# Side-chain changes in a minibinder against a UPF0102 protein

The target is the UPF0102 protein XU08_C0002G0095 from Katanobacteria, or possibly one domain of it.

Target sequence: MDIGSYGENLARKFLEKKGFKLIEKNFKTPRWGEIDLVMRDGDTLVFVEVKTRSGSAAMLYGGPLGSINYHKMKSIQRAAQFFISSKNLNQEAARLDAVSIIVPDTGEPEIEHFPSISKL

The starting design, an 86-residue helical minibinder: HKGISFEEYAAINLRPAMKKALKGLKLSDETKQRVTDVVVANFDKASNADTAGEILAAAGLDLTDDELDVIMDGGLELYLEWFRSQ

Computed backbone of the complex, before any changes:
Amino acid sequence: MDIGSYGENLARKFLEKKGFKLIEKNFKTPRWGEIDLVMRDGDTLVFVEVKTRSGSAAMLYGGPLGSINYHKMKSIQRAAQFFISSKNLNQEAARLDAVSIIVPDTGEPEIEHFPSISKL
Amino acid sequence: HKGISFEEYAAINLRPAMKKALKGLKLSDETKQRVTDVVVANFDKASNADTAGEILAAAGLDLTDDELDVIMDGGLELYLEWFRSQ
């Protein structure tokens, strides 16, 4: 299992412990990006970006979310719009969340959840 | 037009959709036309904004990330129009 898939599984389990329910993993669109996790928090549809880094890589980049810039956010928003429309979920409340995962050389992964990084 | 694929729909409608999307950008009419031509010719090859940017750059069209976002938004809107028409 590569570090990205490992991180996505950690993020899913972490959010499930918070009461989120998984809808879909690794949703891909033909031309408008992809979504790491699609989950529900109660009645709200939550699109989750998972940022997984090793301890040494985390030291080379900025804060916990690293390189989630405006244009990456736009890509995630497009993929979310595609999901909502293609599944006929336009009546649903929806948001984007992020989960940061830092996997150290030794010890436990560091997991942080950032709710509502964007509204949809 | 019931039952047509998105590819068939886009063959007819992508050029007008791009002209509409690019209308507000601070680009010359010549540049907008060149962008439109490249996007139409390569629509099947672009899978995201980075790939679209690379295709346009290879044609000598160096767009900003904001300009590329406008193109990508236009393409998604065209897809949603098609989807809603099914």

The site on the target combines helix residues Y70, H71, K74, R78, Q81, F82, S85 and S86 with loop residues P30, R31, W32 and N88. All structures and binding effects described here come from computation, not from measurement.

## Step 1: E to G at position 7, F to E at position 43

Binder E7, in helix 1, has no stable target contact, while F43, in helix 2, lies against target R31 and forms a backbone hydrogen bond with it. When both changes are introduced into the starting design, predicted binding is weakened, so the start remains the running best.

The variant cannot be placed reliably on the target. Lost aromatic packing or a helix loosened by glycine could be responsible.

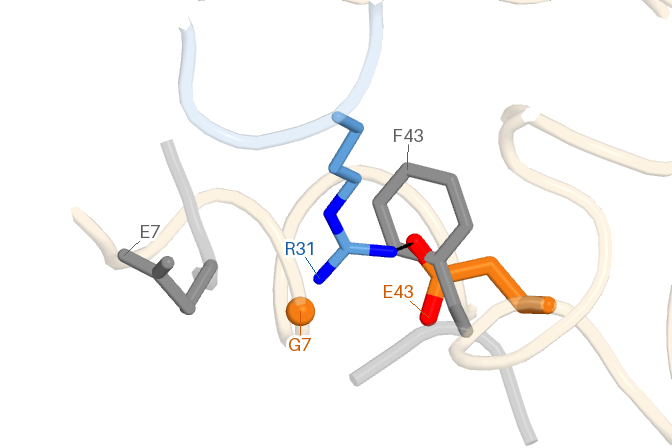
F to E at position 43 and E to G at position 7, with target R31; old side chains are gray, new ones orange and target residues blue. In every panel, a dashed line is a polar contact in that particular model; the text counts only contacts that most of the models share.

## Step 2: A to I at position 46

Binder A46, in a loop, only grazes target R31. Isoleucine versus the running best: stronger predicted binding, and the change is kept.

I46 makes a backbone hydrogen bond with target R31. Since its side chain cannot form such a bond, it may help by settling the loop in a suitable shape.

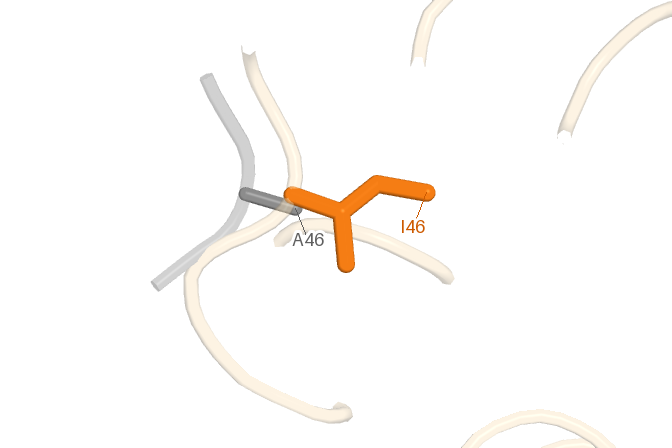
A to I at position 46, with no target residue near enough to draw.

## Step 3: Y to Q at position 79

Binder Y79, in helix 4, rests against target W32 and F82. Glutamine is predicted to disfavor complex formation strongly and is dropped.

No dependable binding pose emerges. A polar amide is probably a poor substitute for a broad ring between these aromatic neighbors.

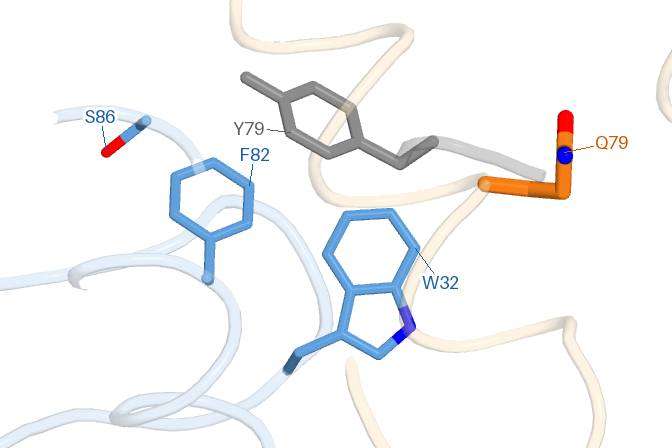
Y to Q at position 79, overlaid on the earlier pose, with target W32, F82 and S86.

## Step 4: L to I at position 76, R to T at position 84

In binder helix 4, L76 nestles among target W32, R78, Q81 and F82, whereas R84 has no lasting target partner. Against the running best, the variant loses heavily on predicted affinity and is set aside.

Its placement is uncertain. Isoleucine branches nearer the backbone than leucine and may fit poorly, although threonine could also destabilize the helix.

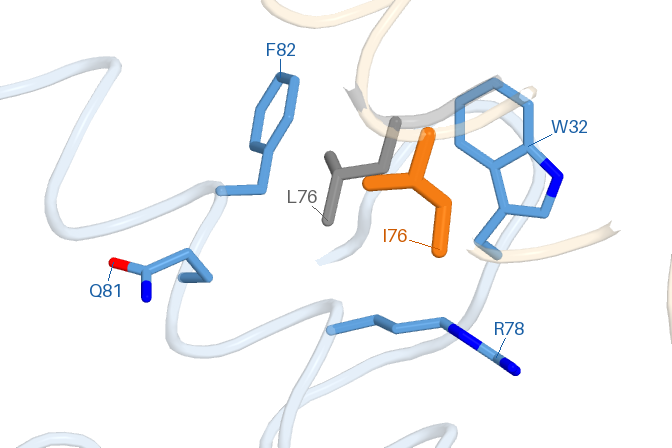
L to I at position 76, with target W32, R78, Q81 and F82.

## Step 5: D to P at position 65

Binder D65, in helix 4, lies against target H71. The proline variant roughly keeps its predicted affinity, and the running best stands.

P65 still meets target H71. Proline is probably tolerated because it comes early in the helix, where its missing backbone NH matters little.

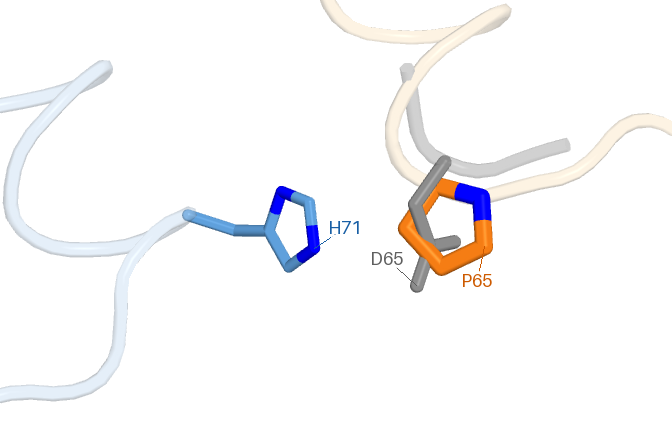
D to P at position 65, with target H71.

## Step 6: S to E at position 47

Binder loop residue S47 brushes target P30 and R31. When glutamate is introduced into the running best, computed binding is essentially unchanged, so serine stays.

E47 makes the same glancing contacts and no salt bridge. Proximity to an opposite charge is apparently not enough.

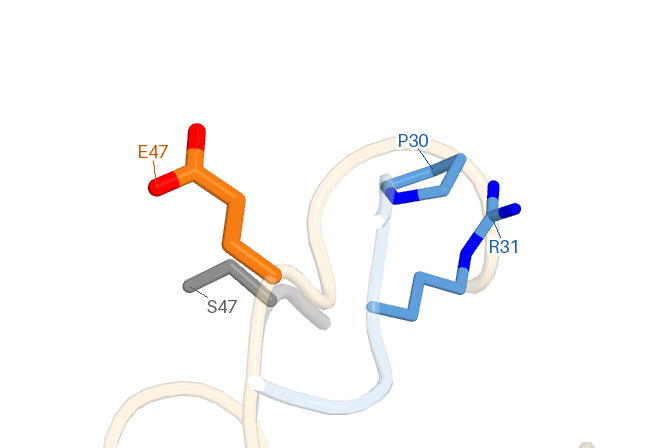
S to E at position 47, with target P30 and R31.

## Step 7: A to Q at position 49, D to L at position 65

Binder A49, in helix 3, has no consistent target contact, and D65 adjoins target H71. This pair versus the running best: stronger in prediction, and both changes are carried forward.

Q49 lightly touches target R31, H71 and R78, while L65 packs against H71. Leucine may offer the histidine ring a better nonpolar surface, but the gain cannot be assigned to either change alone.

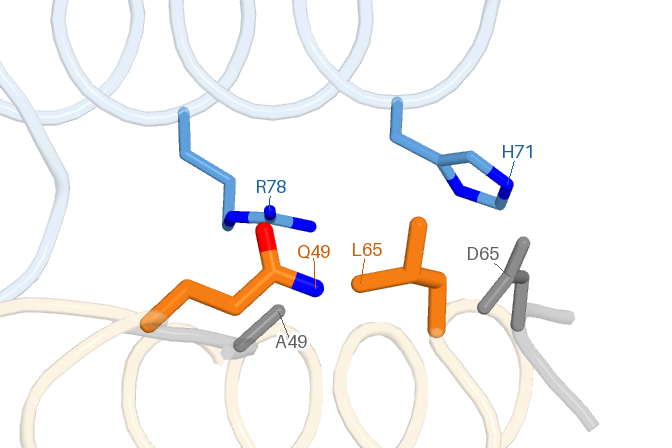
D to L at position 65 and A to Q at position 49, with target H71 and R78.

## Step 8: F to W at position 6, D to E at position 73

Binder F6, in helix 1, leans on target W32, and D73, in helix 4, forms salt bridges with target K74 and R78. In the model, the pair greatly disfavors complex formation, and neither change is kept.

W6 leaves target W32 and merely skims R31. E73 packs and pairs with target R78 but loses K74. Both replacements preserve chemical class while adding size, which suggests that fit matters at one or both positions.

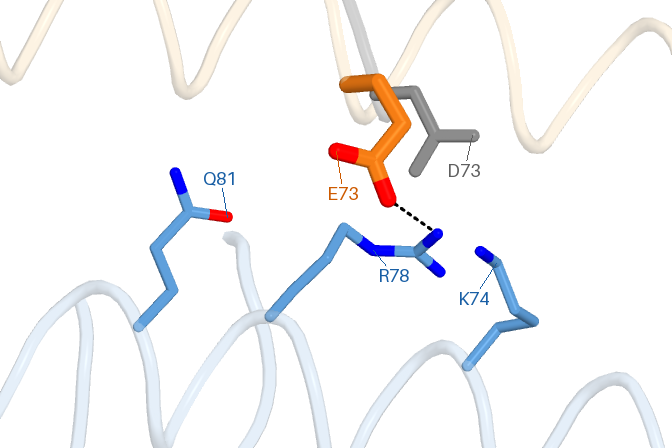
D to E at position 73, with target K74, R78 and Q81.

## Step 9: Y to M at position 79

Binder Y79 contacts target W32 and F82. Against the running best, the methionine variant ties on predicted affinity, and tyrosine remains.

The pose shifts, placing M79 against target P30 and F82. Binder F6 trades target W32 for P30 and R31, binder E7 gains a salt bridge with R31, and binder L65 and D69 lose their respective packing and hydrogen bond with target H71. These gains and losses may cancel.

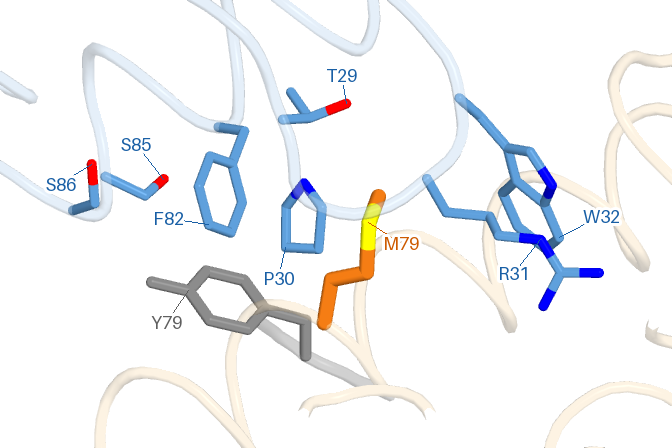
Y to M at position 79, with target residues including P30, W32 and F82.

## Step 10: E to R at position 7, F to L at position 83

In the running best, E7 has no regular target partner, and F83, in helix 4, lies across target S85, S86 and N88. The variant gains predicted affinity and becomes the running best.

R7 also lacks a stable contact, and L83 touches only target S85. The contacts do not explain the gain, and either change could contribute.

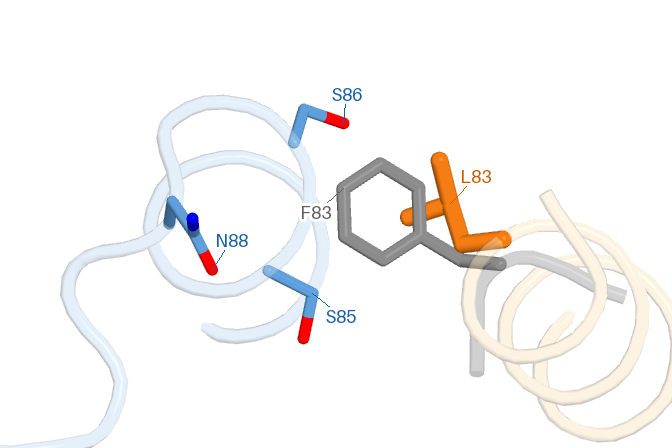
F to L at position 83, with target S85, S86 and N88.

## Step 11: L to R at position 83

Binder L83 sits against target S85. When arginine is introduced into the running best, modelled binding improves, and the change is retained.

R83 preserves that packing and adds hydrogen bonds to the target's S85 backbone and to N88. A long hydrogen-bond donor seems to suit this polar patch better than a hydrocarbon does.

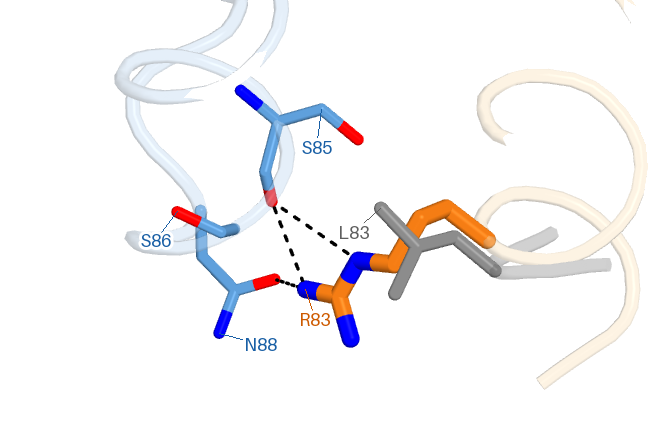
L to R at position 83, with target S85, S86 and N88.

## Step 12: M to V at position 72, R to K at position 83

Binder M72, in helix 4, packs against target R78 and makes a backbone hydrogen bond with W32, while R83 bonds to target S85 and N88. This pair versus the running best: far weaker in prediction, and both changes are discarded.

V72 retains methionine's contacts. K83 touches target S85 and S86 and bonds to N88, but loses the S85 backbone bond. Elsewhere, binder D44 gains a salt bridge with target R31, and binder D69 stops packing against target K74. The missing bond or valine's shorter, branched shape may underlie the loss.

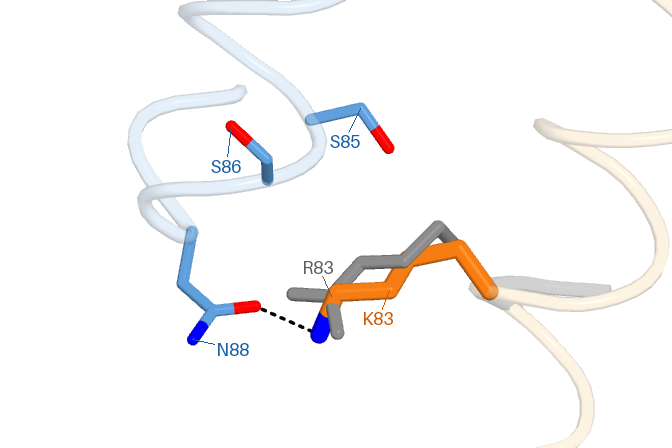
R to K at position 83, with target S85, S86 and N88.

## Step 13: I to V at position 46

Binder I46 has a backbone hydrogen bond with target R31. Valine is expected to leave complex formation about unaffected, so isoleucine stays.

V46 keeps the bond. Both side chains branch at the beta carbon and may support a similar loop shape.

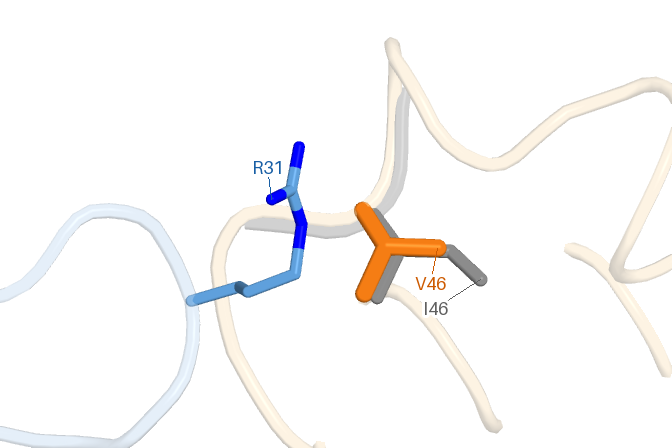
I to V at position 46, with target R31.

## Step 14: L to S at position 76, R to Y at position 83

Binder L76 meets target W32, R78, Q81 and F82, and R83 bonds to target S85 and N88. Against the running best, the variant loses greatly on computed affinity and is not adopted.

No reliable pose is found. Serine probably leaves a gap in the packing, and tyrosine may not reproduce arginine's bonds, but their effects cannot be separated.

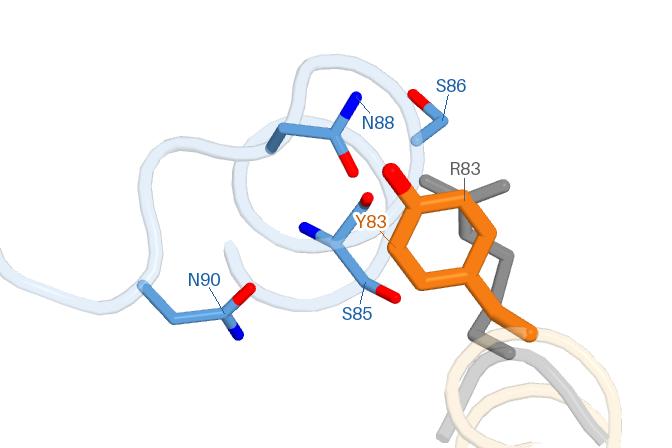
R to Y at position 83, overlaid on the earlier pose, with target S85, S86, N88 and N90.

## Step 15: M to Y at position 72, D to M at position 73

Binder M72 contacts target W32 and R78, and D73 pairs with target K74 and R78. The variant loses much of its predicted affinity, leaving the running best in place.

Its binding mode is unresolved. Methionine cannot form salt bridges, and tyrosine may crowd its neighbors; either could account for the decline.

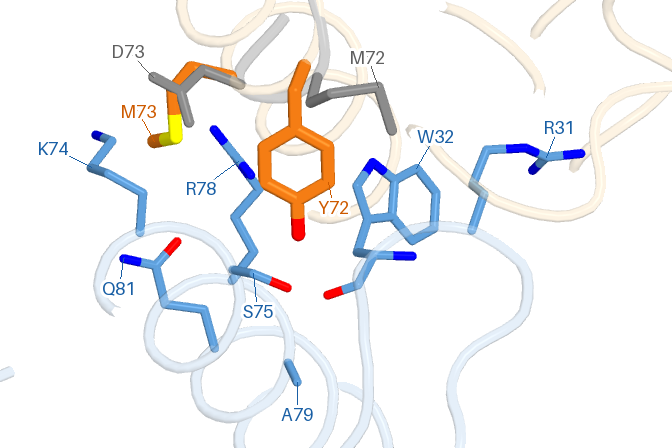
M to Y at position 72 and D to M at position 73, overlaid on the earlier pose, with target residues including W32, K74 and R78.

## Step 16: G to K at position 53, Y to F at position 79

Binder G53, in helix 3, makes no sustained target contact, while Y79 rests on target W32 and F82. By prediction, the pair likely leaves complex formation unaffected, and it is not carried forward.

K53 finds no stable partner, and F79 keeps both aromatic contacts, suggesting that the tyrosine hydroxyl is dispensable.

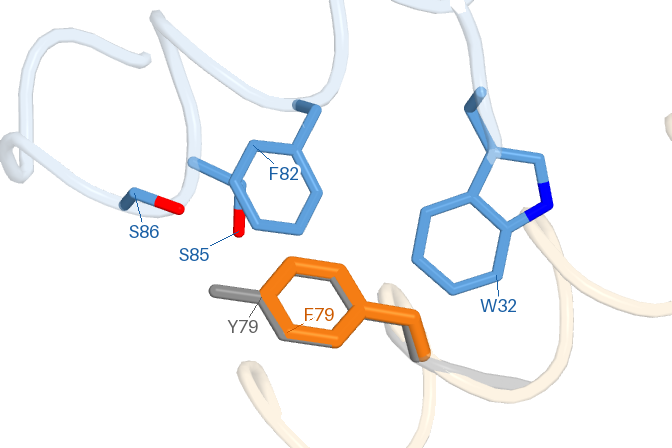
Y to F at position 79, with target W32, F82, S85 and S86.

## The final design

The best design overall comes from step 11. It differs from the start by carrying R7, I46, Q49, L65 and R83, and is predicted to bind far better, with a confidently modelled interface.

Final sequence: HKGISFREYAAINLRPAMKKALKGLKLSDETKQRVTDVVVANFDKISNQDTAGEILAAAGLDLTLDELDVIMDGGLELYLEWRRSQ

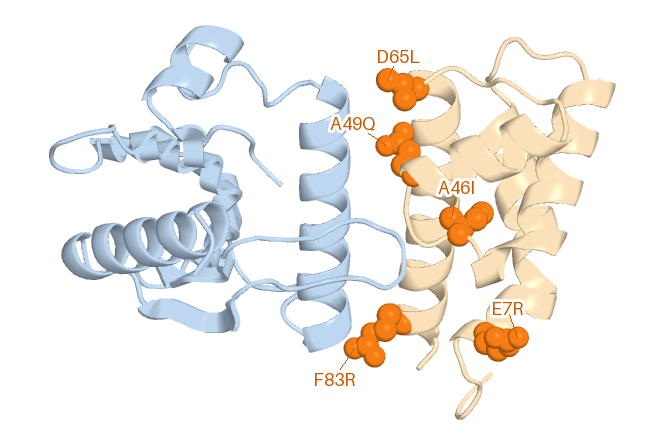
The final complex, with the target pale blue, the binder pale orange and side chains that differ from the start as orange spheres.

## What this target wants from a binder

The predictions favor an interface carried mainly by binder helix 4. Aspartates at positions 69 and 73 face the positive charge of target K74 and R78, with methionine at 72 alongside. Leucine at 76 and a large, mostly nonpolar residue at 79 cover target W32 and F82. Arginine at 83 supplies hydrogen bonds to target S85 and N88, while position 65, beside target H71, is more permissive.

Outside that helix, the favored design sets phenylalanines at positions 6 and 43 against target W32 and R31, respectively, and either isoleucine or valine suits position 46.

The predictions argue against glutamine at 79. Through paired changes only, they also caution against replacing binder F6, F43, M72, D73, L76 or R83. Even conservative swaps, such as isoleucine at 76, glutamate at 73 and lysine at 83, appear in variants with large predicted losses.